# Substitutions in a minibinder against a MaoC-like protein

The target was a MaoC-like domain-containing protein from Actinomycetota. Its binding site combined a β-strand available for backbone pairing with neighbouring helices and loops bearing hydrophobic side chains.

Target sequence: MAKAGGGGGRAGGDASDRGHLRQGPPRVPGHRSGDEGRLGPGRGDRSIHAPVQRNRGGLRVAVLRFDEVNVGDRLPPLEKVVRREDVKAYADASGDQNPLHQDDNFARSVGFPGIIAHGMFSMAHLVNALTRWVGDPGELTSIKVQFRGVVFMDETLVAGGEVVAKDDSTRRVRLSVWTEVDRAGQRVLPIKNSEAELQLG

Starting 73-residue minibinder: MKLSKKELKKAQEEIFKQIVKSLKKDPNTIELNITKIPREVLSSPELQLEAMKELKKKSGGKKDVSFFFFFII

The predicted pose of the binder on its target:
Amino acid sequence: MAKAGGGGGRAGGDASDRGHLRQGPPRVPGHRSGDEGRLGPGRGDRSIHAPVQRNRGGLRVAVLRFDEVNVGDRLPPLEKVVRREDVKAYADASGDQNPLHQDDNFARSVGFPGIIAHGMFSMAHLVNALTRWVGDPGELTSIKVQFRGVVFMDETLVAGGEVVAKDDSTRRVRLSVWTEVDRAGQRVLPIKNSEAELQLG
Amino acid sequence: MKLSKKELKKAQEEIFKQIVKSLKKDPNTIELNITKIPREVLSSPELQLEAMKELKKKSGGKKDVSFFFFFII
Repeated sequence: MAKAGGGGGRAGGDASDRGHLRQGPPRVPGHRSGDEGRLGPGRGDRSIHAPVQRNRGGLRVAVLRFDEVNVGDRLPPLEKVVRREDVKAYADASGDQNPLHQDDNFARSVGFPGIIAHGMFSMAHLVNALTRWVGDPGELTSIKVQFRGVVFMDETLVAGGEVVAKDDSTRRVRLSVWTEVDRAGQRVLPIKNSEAELQLG
Repeated sequence: MKLSKKELKKAQEEIFKQIVKSLKKDPNTIELNITKIPREVLSSPELQLEAMKELKKKSGGKKDVSFFFFFII
């Protein structure tokens, strides 16, 4: 596996025919910054706060459309550094007060370096990444996750995914999804071999 | 749009049943069919929190349906 690079534009599969042409999925913008119709002096003002076009990822729902998605597109990665206060907030909200997530001495007594995040915390992070990308939570129709590892405090949990199938007749999209952390230079996947399905308009 | 307390409780029970069923088959796997959850619950943190409180009361406060916090965290 000596392909760490793909090197100067070689990179076979990147033959540019993929969704890569859109510079990453056009999740947010029906309005791409490079839109040529955009000259005009008032551009900066309107594009910043025009309620109809951009600010959907913030508090308004930007709804991903079927025609904007291609096989091979990647879920925009969502990163979160996992802190003790986040795990405590999750425990309080979920009611899962298992000492494995609360008490460092207990966690160490069973072989961990300290408390670990809940498996559902990792799944919640993944669902959050999906719903932010889709914009309308109702378009996420199913998710199946397999928990294969734990997450330690102060690790950066990254949600990822890739579109693996797209059905024109039903407008369904299926993703392979995962979470990952870099642990001492090694890629560890607390969630892997997992999938999500969308029903897009 | 407001959901009734009965509708919220029904949504909570459905999610909880699916999680329990999945974990009983394989304690490392959760599979959810989200289409049975009212869209209003999915898009409203306040309704999700209310649904969670009702589920905790019914279950004696032990296990919660963590799915409702996916959209807040």

At the start, binder N28, I30, L32 and I34 made backbone hydrogen bonds with target F147, V145, I143 and T141, respectively. Binder R39 formed a salt bridge with target D136, while binder F69, F70, F71 and I73 rested against the target's helices.

All structures and binding outcomes here were predicted by computation, and none was measured. In each trial, a script made substitutions in the current lead, the best design up to that point, and the result was compared with that lead.

## Trial 1: F71L

F71L left predicted affinity about the same and was not kept. In the binder's terminal loop, phenylalanine had lain against target V127 and T131, whereas leucine only grazed target A124 as the binder shifted. The original aromatic contacts therefore seemed dispensable.

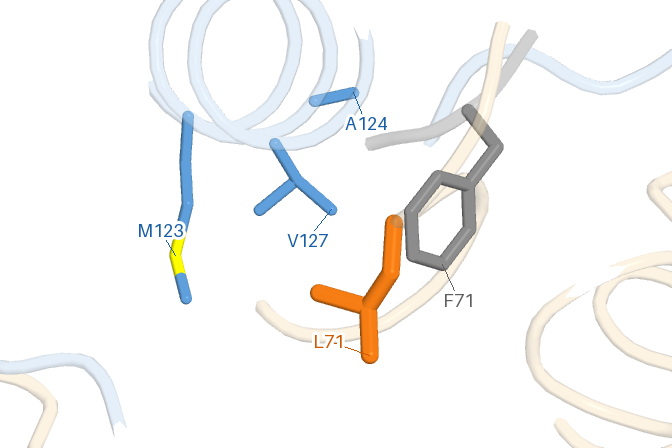
F71L near target M123, A124 and V127, with the old binder overlaid on the new pose (old side chain gray, new orange, target residues blue). The close-ups each come from a single predicted structure, whose polar contacts are dashed; the discussion ignores those that don't recur across predictions.

## Trial 2: F70M

F70M was predicted to be harmless, but offered no gain and was set aside. This loop phenylalanine had nestled against target M120 and M123. The more flexible methionine merely brushed target Y90, M120 and A124, and an accompanying adjustment of the pose may have compensated for the looser fit.

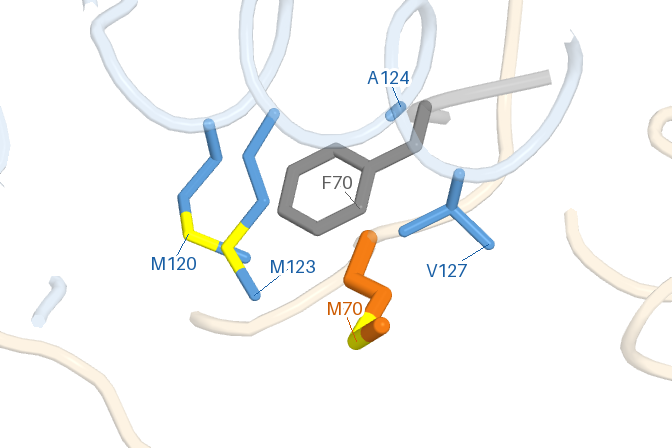
F70M near target M120, M123, A124 and V127, with the old binder overlaid on the new pose.

## Trial 3: I30F

With I30F, predicted affinity fell, and the substitution was dropped. This strand isoleucine had fitted against target M120, M123 and F147 while its backbone bonded to target V145. The variant could not be placed reliably, leaving its contacts unknown. A rigid ring may have needed more room than strand pairing allowed.

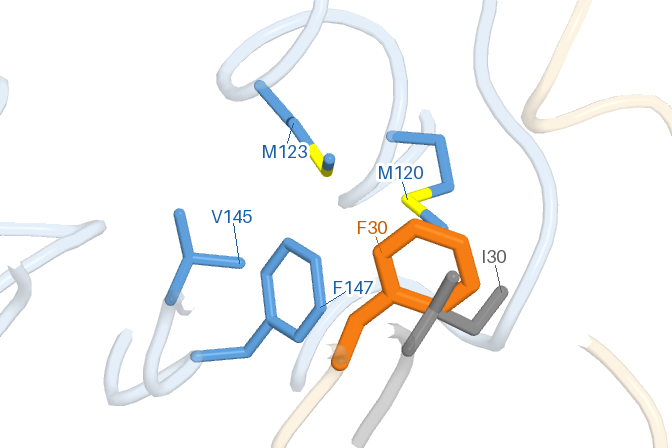
I30F with target M120, M123, V145 and F147.

## Trial 4: I73Q

I73Q made little difference to predicted affinity, so the starting design remained the current lead. The binder's last residue exchanged a hydrophobic contact with target F121 for contact with target K80, and the pose moved. Tolerance of polar glutamine suggested that this position was no essential anchor.

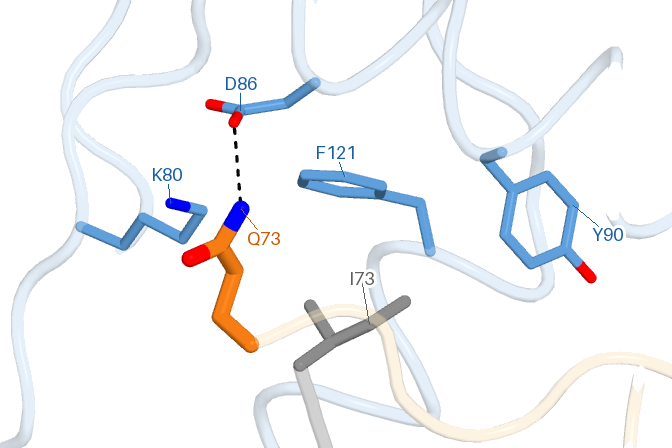
I73Q with target K80, D86, Y90 and F121.

## Trial 5: I34L

I34L produced a large predicted gain and entered the current lead. Just beyond the binder's strand, leucine retained contact with target L140 and T141, including the backbone bond to T141, but gave up target S142 and I143. As the binder resettled, its L32 gained packing against target I143 and its F71 left target V127.

Leucine branches one carbon farther from the backbone than isoleucine, which may have let the neighbouring strand seat better.

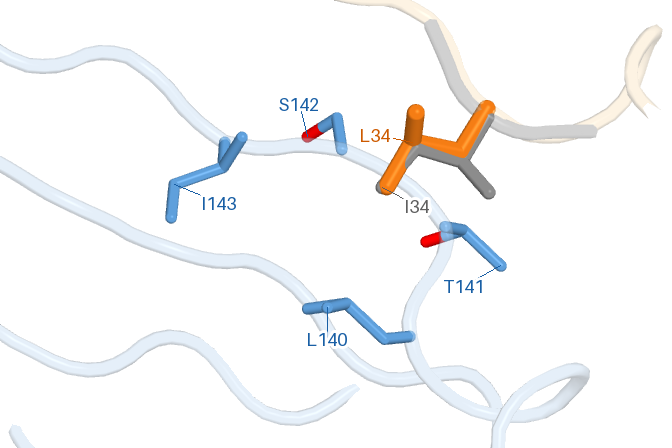
I34L with target L140, T141, S142 and I143.

## Trial 6: Q48M and S66D

Together, Q48M and S66D gave a poorer predicted binder and were discarded. Helical position 48 had no lasting target contact before or after. Binder S66, also helical, had touched target D96, but aspartate did not, and binder L32 lost target M123 as the pose changed. Repulsion between the aspartates was plausible, although the trial did not separate the two substitutions.

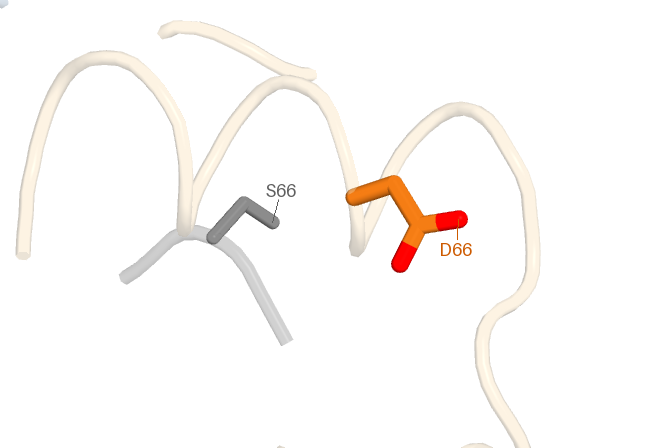
S66D, with the old binder overlaid on the new pose and no target residue close enough to draw.

## Trial 7: L34I and K56F

Combining L34I with K56F lowered predicted affinity, and neither was retained. Isoleucine recovered its earlier contacts, but in the adjusted pose binder L32 lost its packing with target I143, and binder S43 left target P137. Helical position 56 went from skimming target G95 to lying against G95 and D96. The loss was consistent with undoing I34L, though the effect of K56F remained unknown.

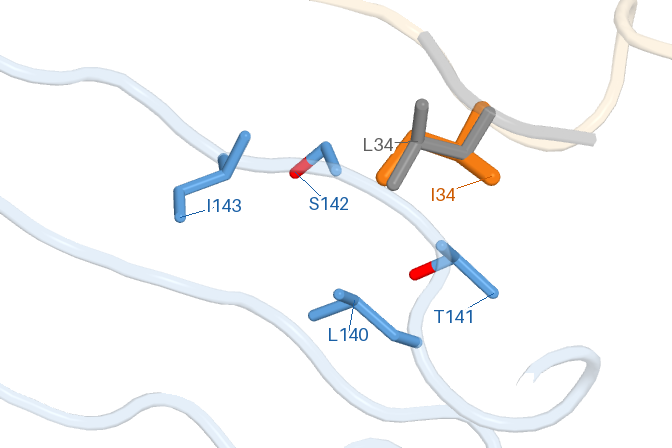
L34I with target L140, T141, S142 and I143.

## Trial 8: L32Y and F67N

L32Y with F67N caused a large predicted loss, and both were rejected. Binder L32 had contacted target M123 and I143 from the paired strand, while helical F67 had only grazed target S94 and M120. No dependable pose emerged for the variant. Tyrosine's bulk may have crowded the strand interface, but asparagine could also have unsettled its helix.

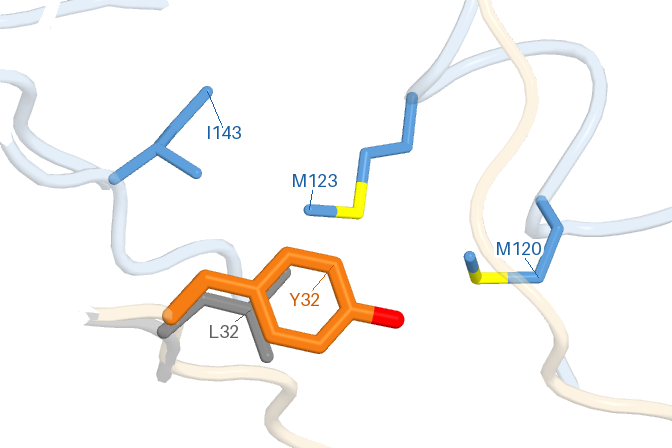
L32Y with target M120, M123 and I143.

## Trial 9: L42I and K56T

Predicted affinity held roughly steady with L42I and K56T, leaving the current lead unchanged. Both helical positions disengaged, 42 from target P137 and 56 from its faint contact with target G95. Meanwhile the binder shifted, bringing its I73 against target A124. The lost contacts were apparently minor or replaceable.

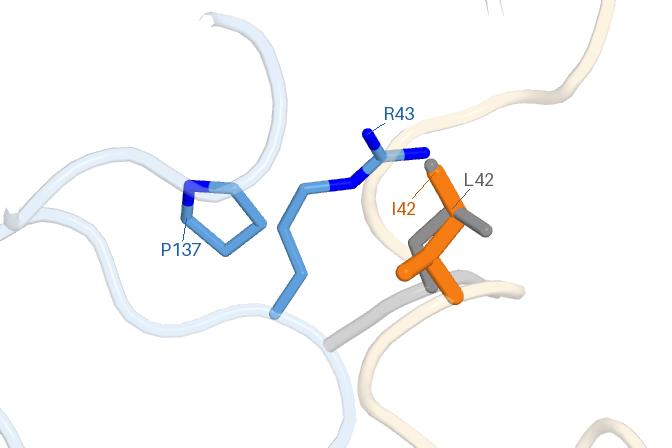
L42I with target R43 and P137.

## Trial 10: I72L

I72L was predicted to be neutral and was not adopted. This terminal-loop isoleucine had lightly touched target N128, and leucine found no consistent partner in the adjusted pose. The same exchange had mattered greatly at position 34, probably because branching counts for more where a residue sits closely against the target.

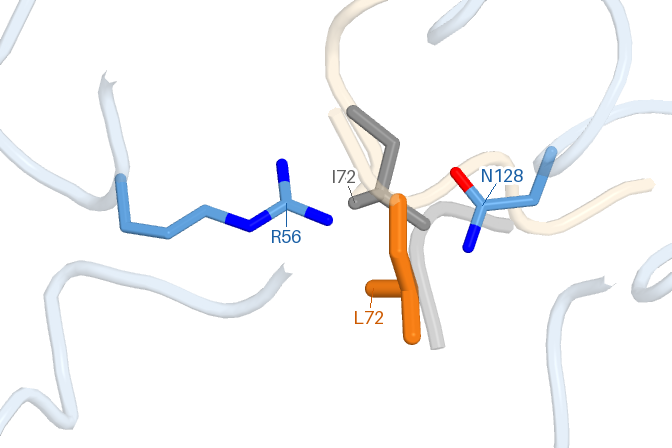
I72L with target R56 and N128.

## Trial 11: I30W

I30W sent predicted affinity sharply down and was discarded. Isoleucine had sat against target M120, M123 and F147, whereas the tryptophan variant had no trustworthy placement. Taken with I30F, this suggested that the space beside the paired strands was too small for an aromatic side chain.

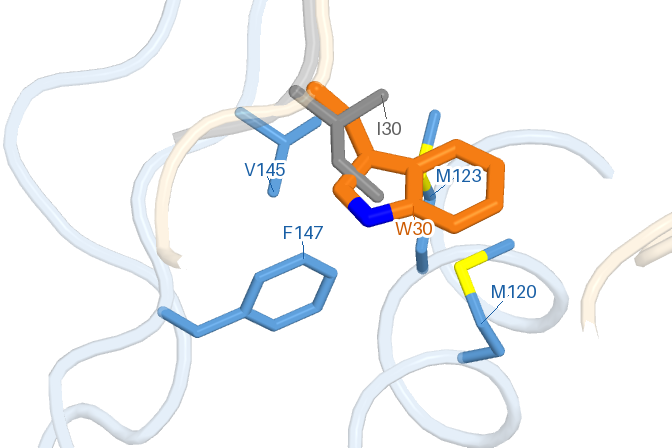
I30W with target M120, M123, V145 and F147.

## Trial 12: T35I and F71H

T35I and F71H yielded a comparable predicted binder and were not carried forward. Loop position 35 touched target T141 with either side chain. At position 71, histidine traded contact with target Y90 for packing and hydrogen bonds with target N128. New hydrogen bonds need not help, since they often replace bonds to water.

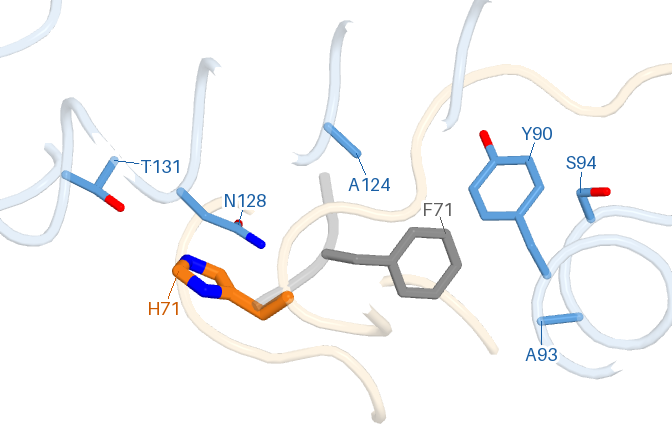
F71H with target Y90, A93, S94, A124, N128 and T131.

## Trial 13: L49V and F69Y

L49V with F69Y brought no clear predicted change, so the current lead stood. In the binder's helices, the shorter V49 lost target A93, while Y69 turned glancing contacts into packing against target Y90, A93 and S94, with a backbone hydrogen bond to Y90. As the pose moved, binder I72 and I73 reached target A93 and A124, respectively, and binder I30 left target M120. These changes may have cancelled out.

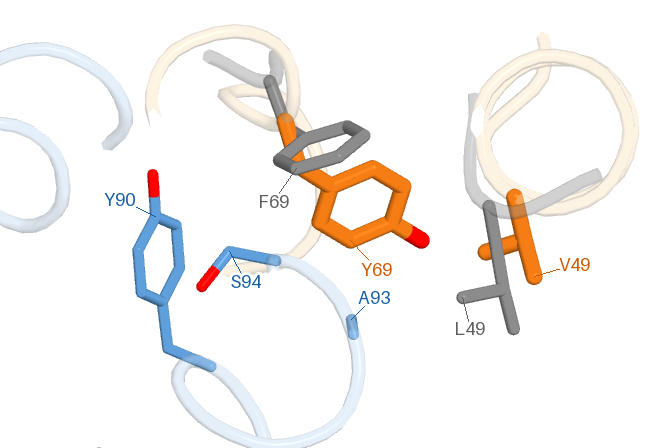
F69Y and L49V with target Y90, A93 and S94.

## Trial 14: I30V and K63F

With I30V and K63F, predicted affinity rose greatly, and the variant became the current lead. The smaller valine gave up target M120 but kept M123, F147 and the backbone bond to V145. Loop position 63, previously without a stable partner, now placed a phenylalanine against target A89, Y90 and F121 in a different binding pose.

Valine may have eased the strand's fit, and the ring may have added a hydrophobic anchor. Neither was tested alone, so the credit belonged to the pair.

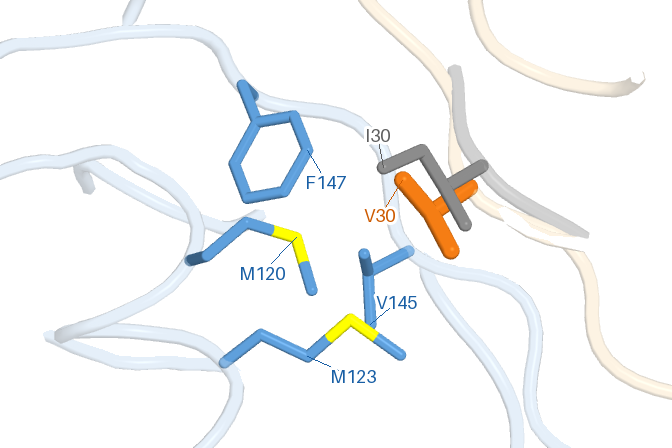
I30V with target M120, M123, V145 and F147.

## Trial 15: V65E

V65E was predicted to be very harmful and was rejected. This helical valine had made no persistent target contact, but glutamate brought a negative charge near target D96, and the binder adopted another pose. Repulsion was a likely cause, since charges can act without direct packing.

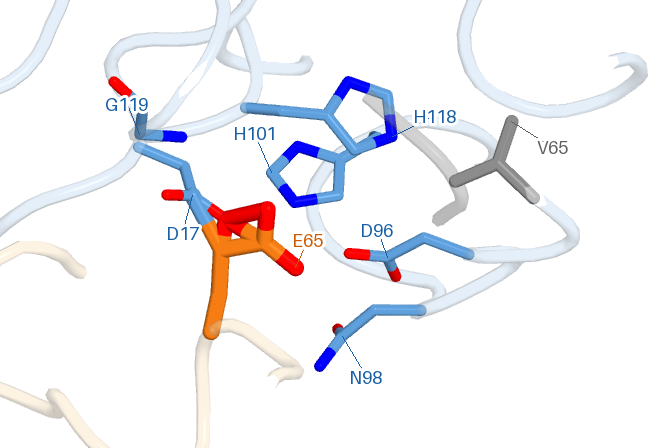
V65E near target D17, D96, N98, H101, H118 and G119, with the old binder overlaid on the new pose.

## Trial 16: E31M

E31M made a much poorer predicted binder and was dropped. Both side chains lay against target K144 from the binder's strand, although the overall pose differed. That contact alone did not explain the loss. Glutamate may have supplied attraction to the lysine, even without a modelled salt bridge.

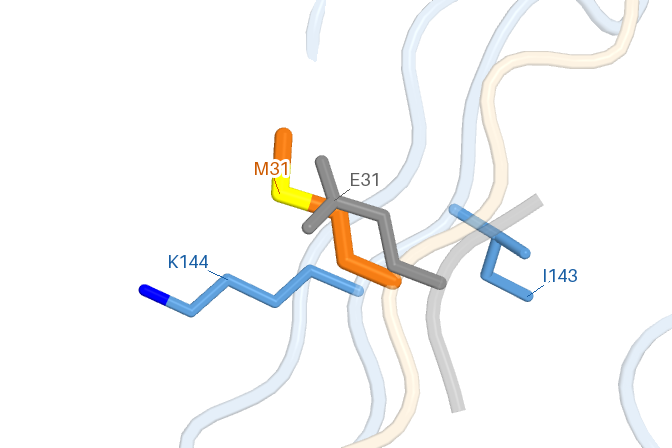
E31M with target I143 and K144.

## Trial 17: L32F

After L32F, predicted affinity fell steeply, so leucine stayed. Phenylalanine preserved contact with target M123 and I143 and the backbone bond to I143, yet the binder docked differently. Accommodating the ring may have disturbed the wider interface, a reading also consistent with the variant containing L32Y.

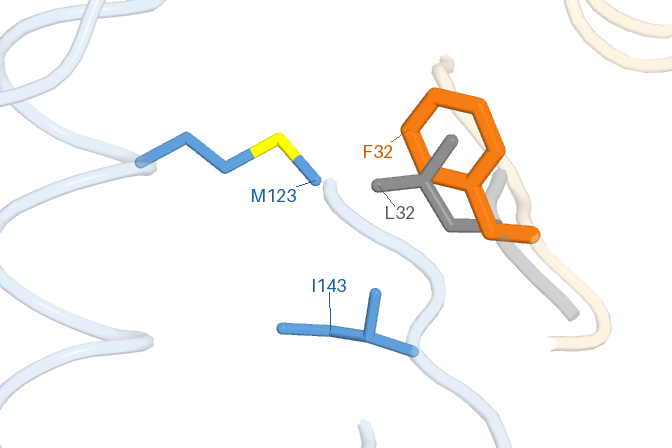
L32F with target M123 and I143.

## Trial 18: Q48M

Q48M alone gave a predicted loss and was not kept. In this lead, the helical glutamine rested against target P137. Methionine lost that contact as the binder shifted, which may explain the result. Because Q48 had lacked this contact in trial 6, the cause of that earlier loss remained open.

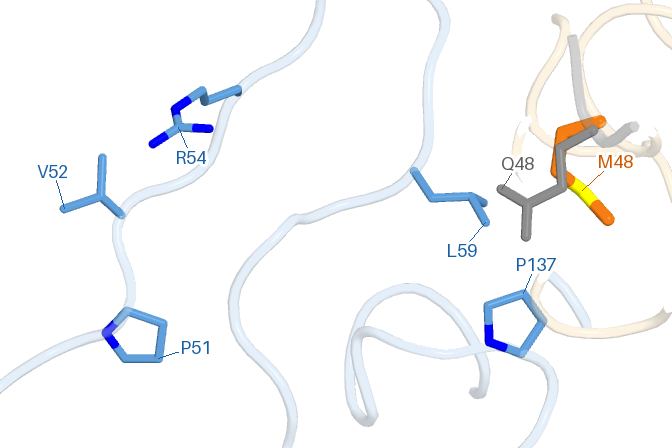
Q48M with target P51, V52, R54, L59 and P137.

## The resulting design

The best design came from trial 14 and carried I30V, I34L and K63F. It was a far better predicted binder than the start, with a confidently modelled interface.

Final sequence: MKLSKKELKKAQEEIFKQIVKSLKKDPNTVELNLTKIPREVLSSPELQLEAMKELKKKSGGKFDVSFFFFFII

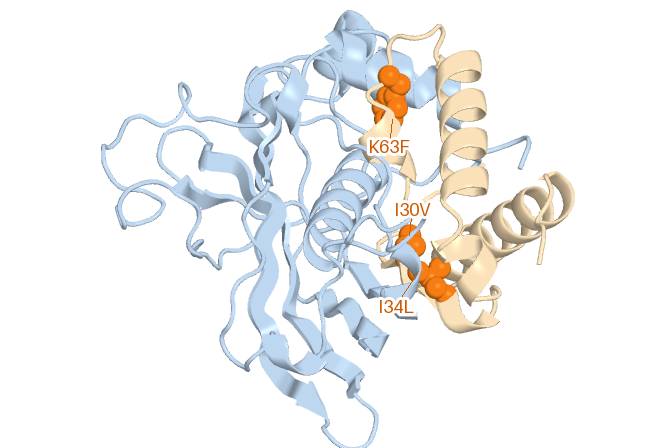
The whole final complex, with the target pale blue, the binder pale orange and side chains that differ from the start as orange spheres.

## What this target wants from a binder

The predictions favored backbone pairing between binder residues 28 to 34 and target residues 141 to 147, supported by aliphatic side chains: valine or isoleucine at 30, and leucine at 32 and 34. They preferred glutamate to methionine at binder 31, beside target K144, and glutamine to methionine at binder 48, beside target P137.

Beyond the strand, the favored design set binder F63, introduced together with V30, against target A89, Y90 and F121. It also retained the salt bridge from binder R39 to target D136, whose importance went untested. Binder positions 69 to 73 tolerated every substitution tried, without predicted gain.

The predictions argued against aromatic side chains at binder 30 and 32, and against negative charge near target D96, most clearly at binder 65 and possibly at 66.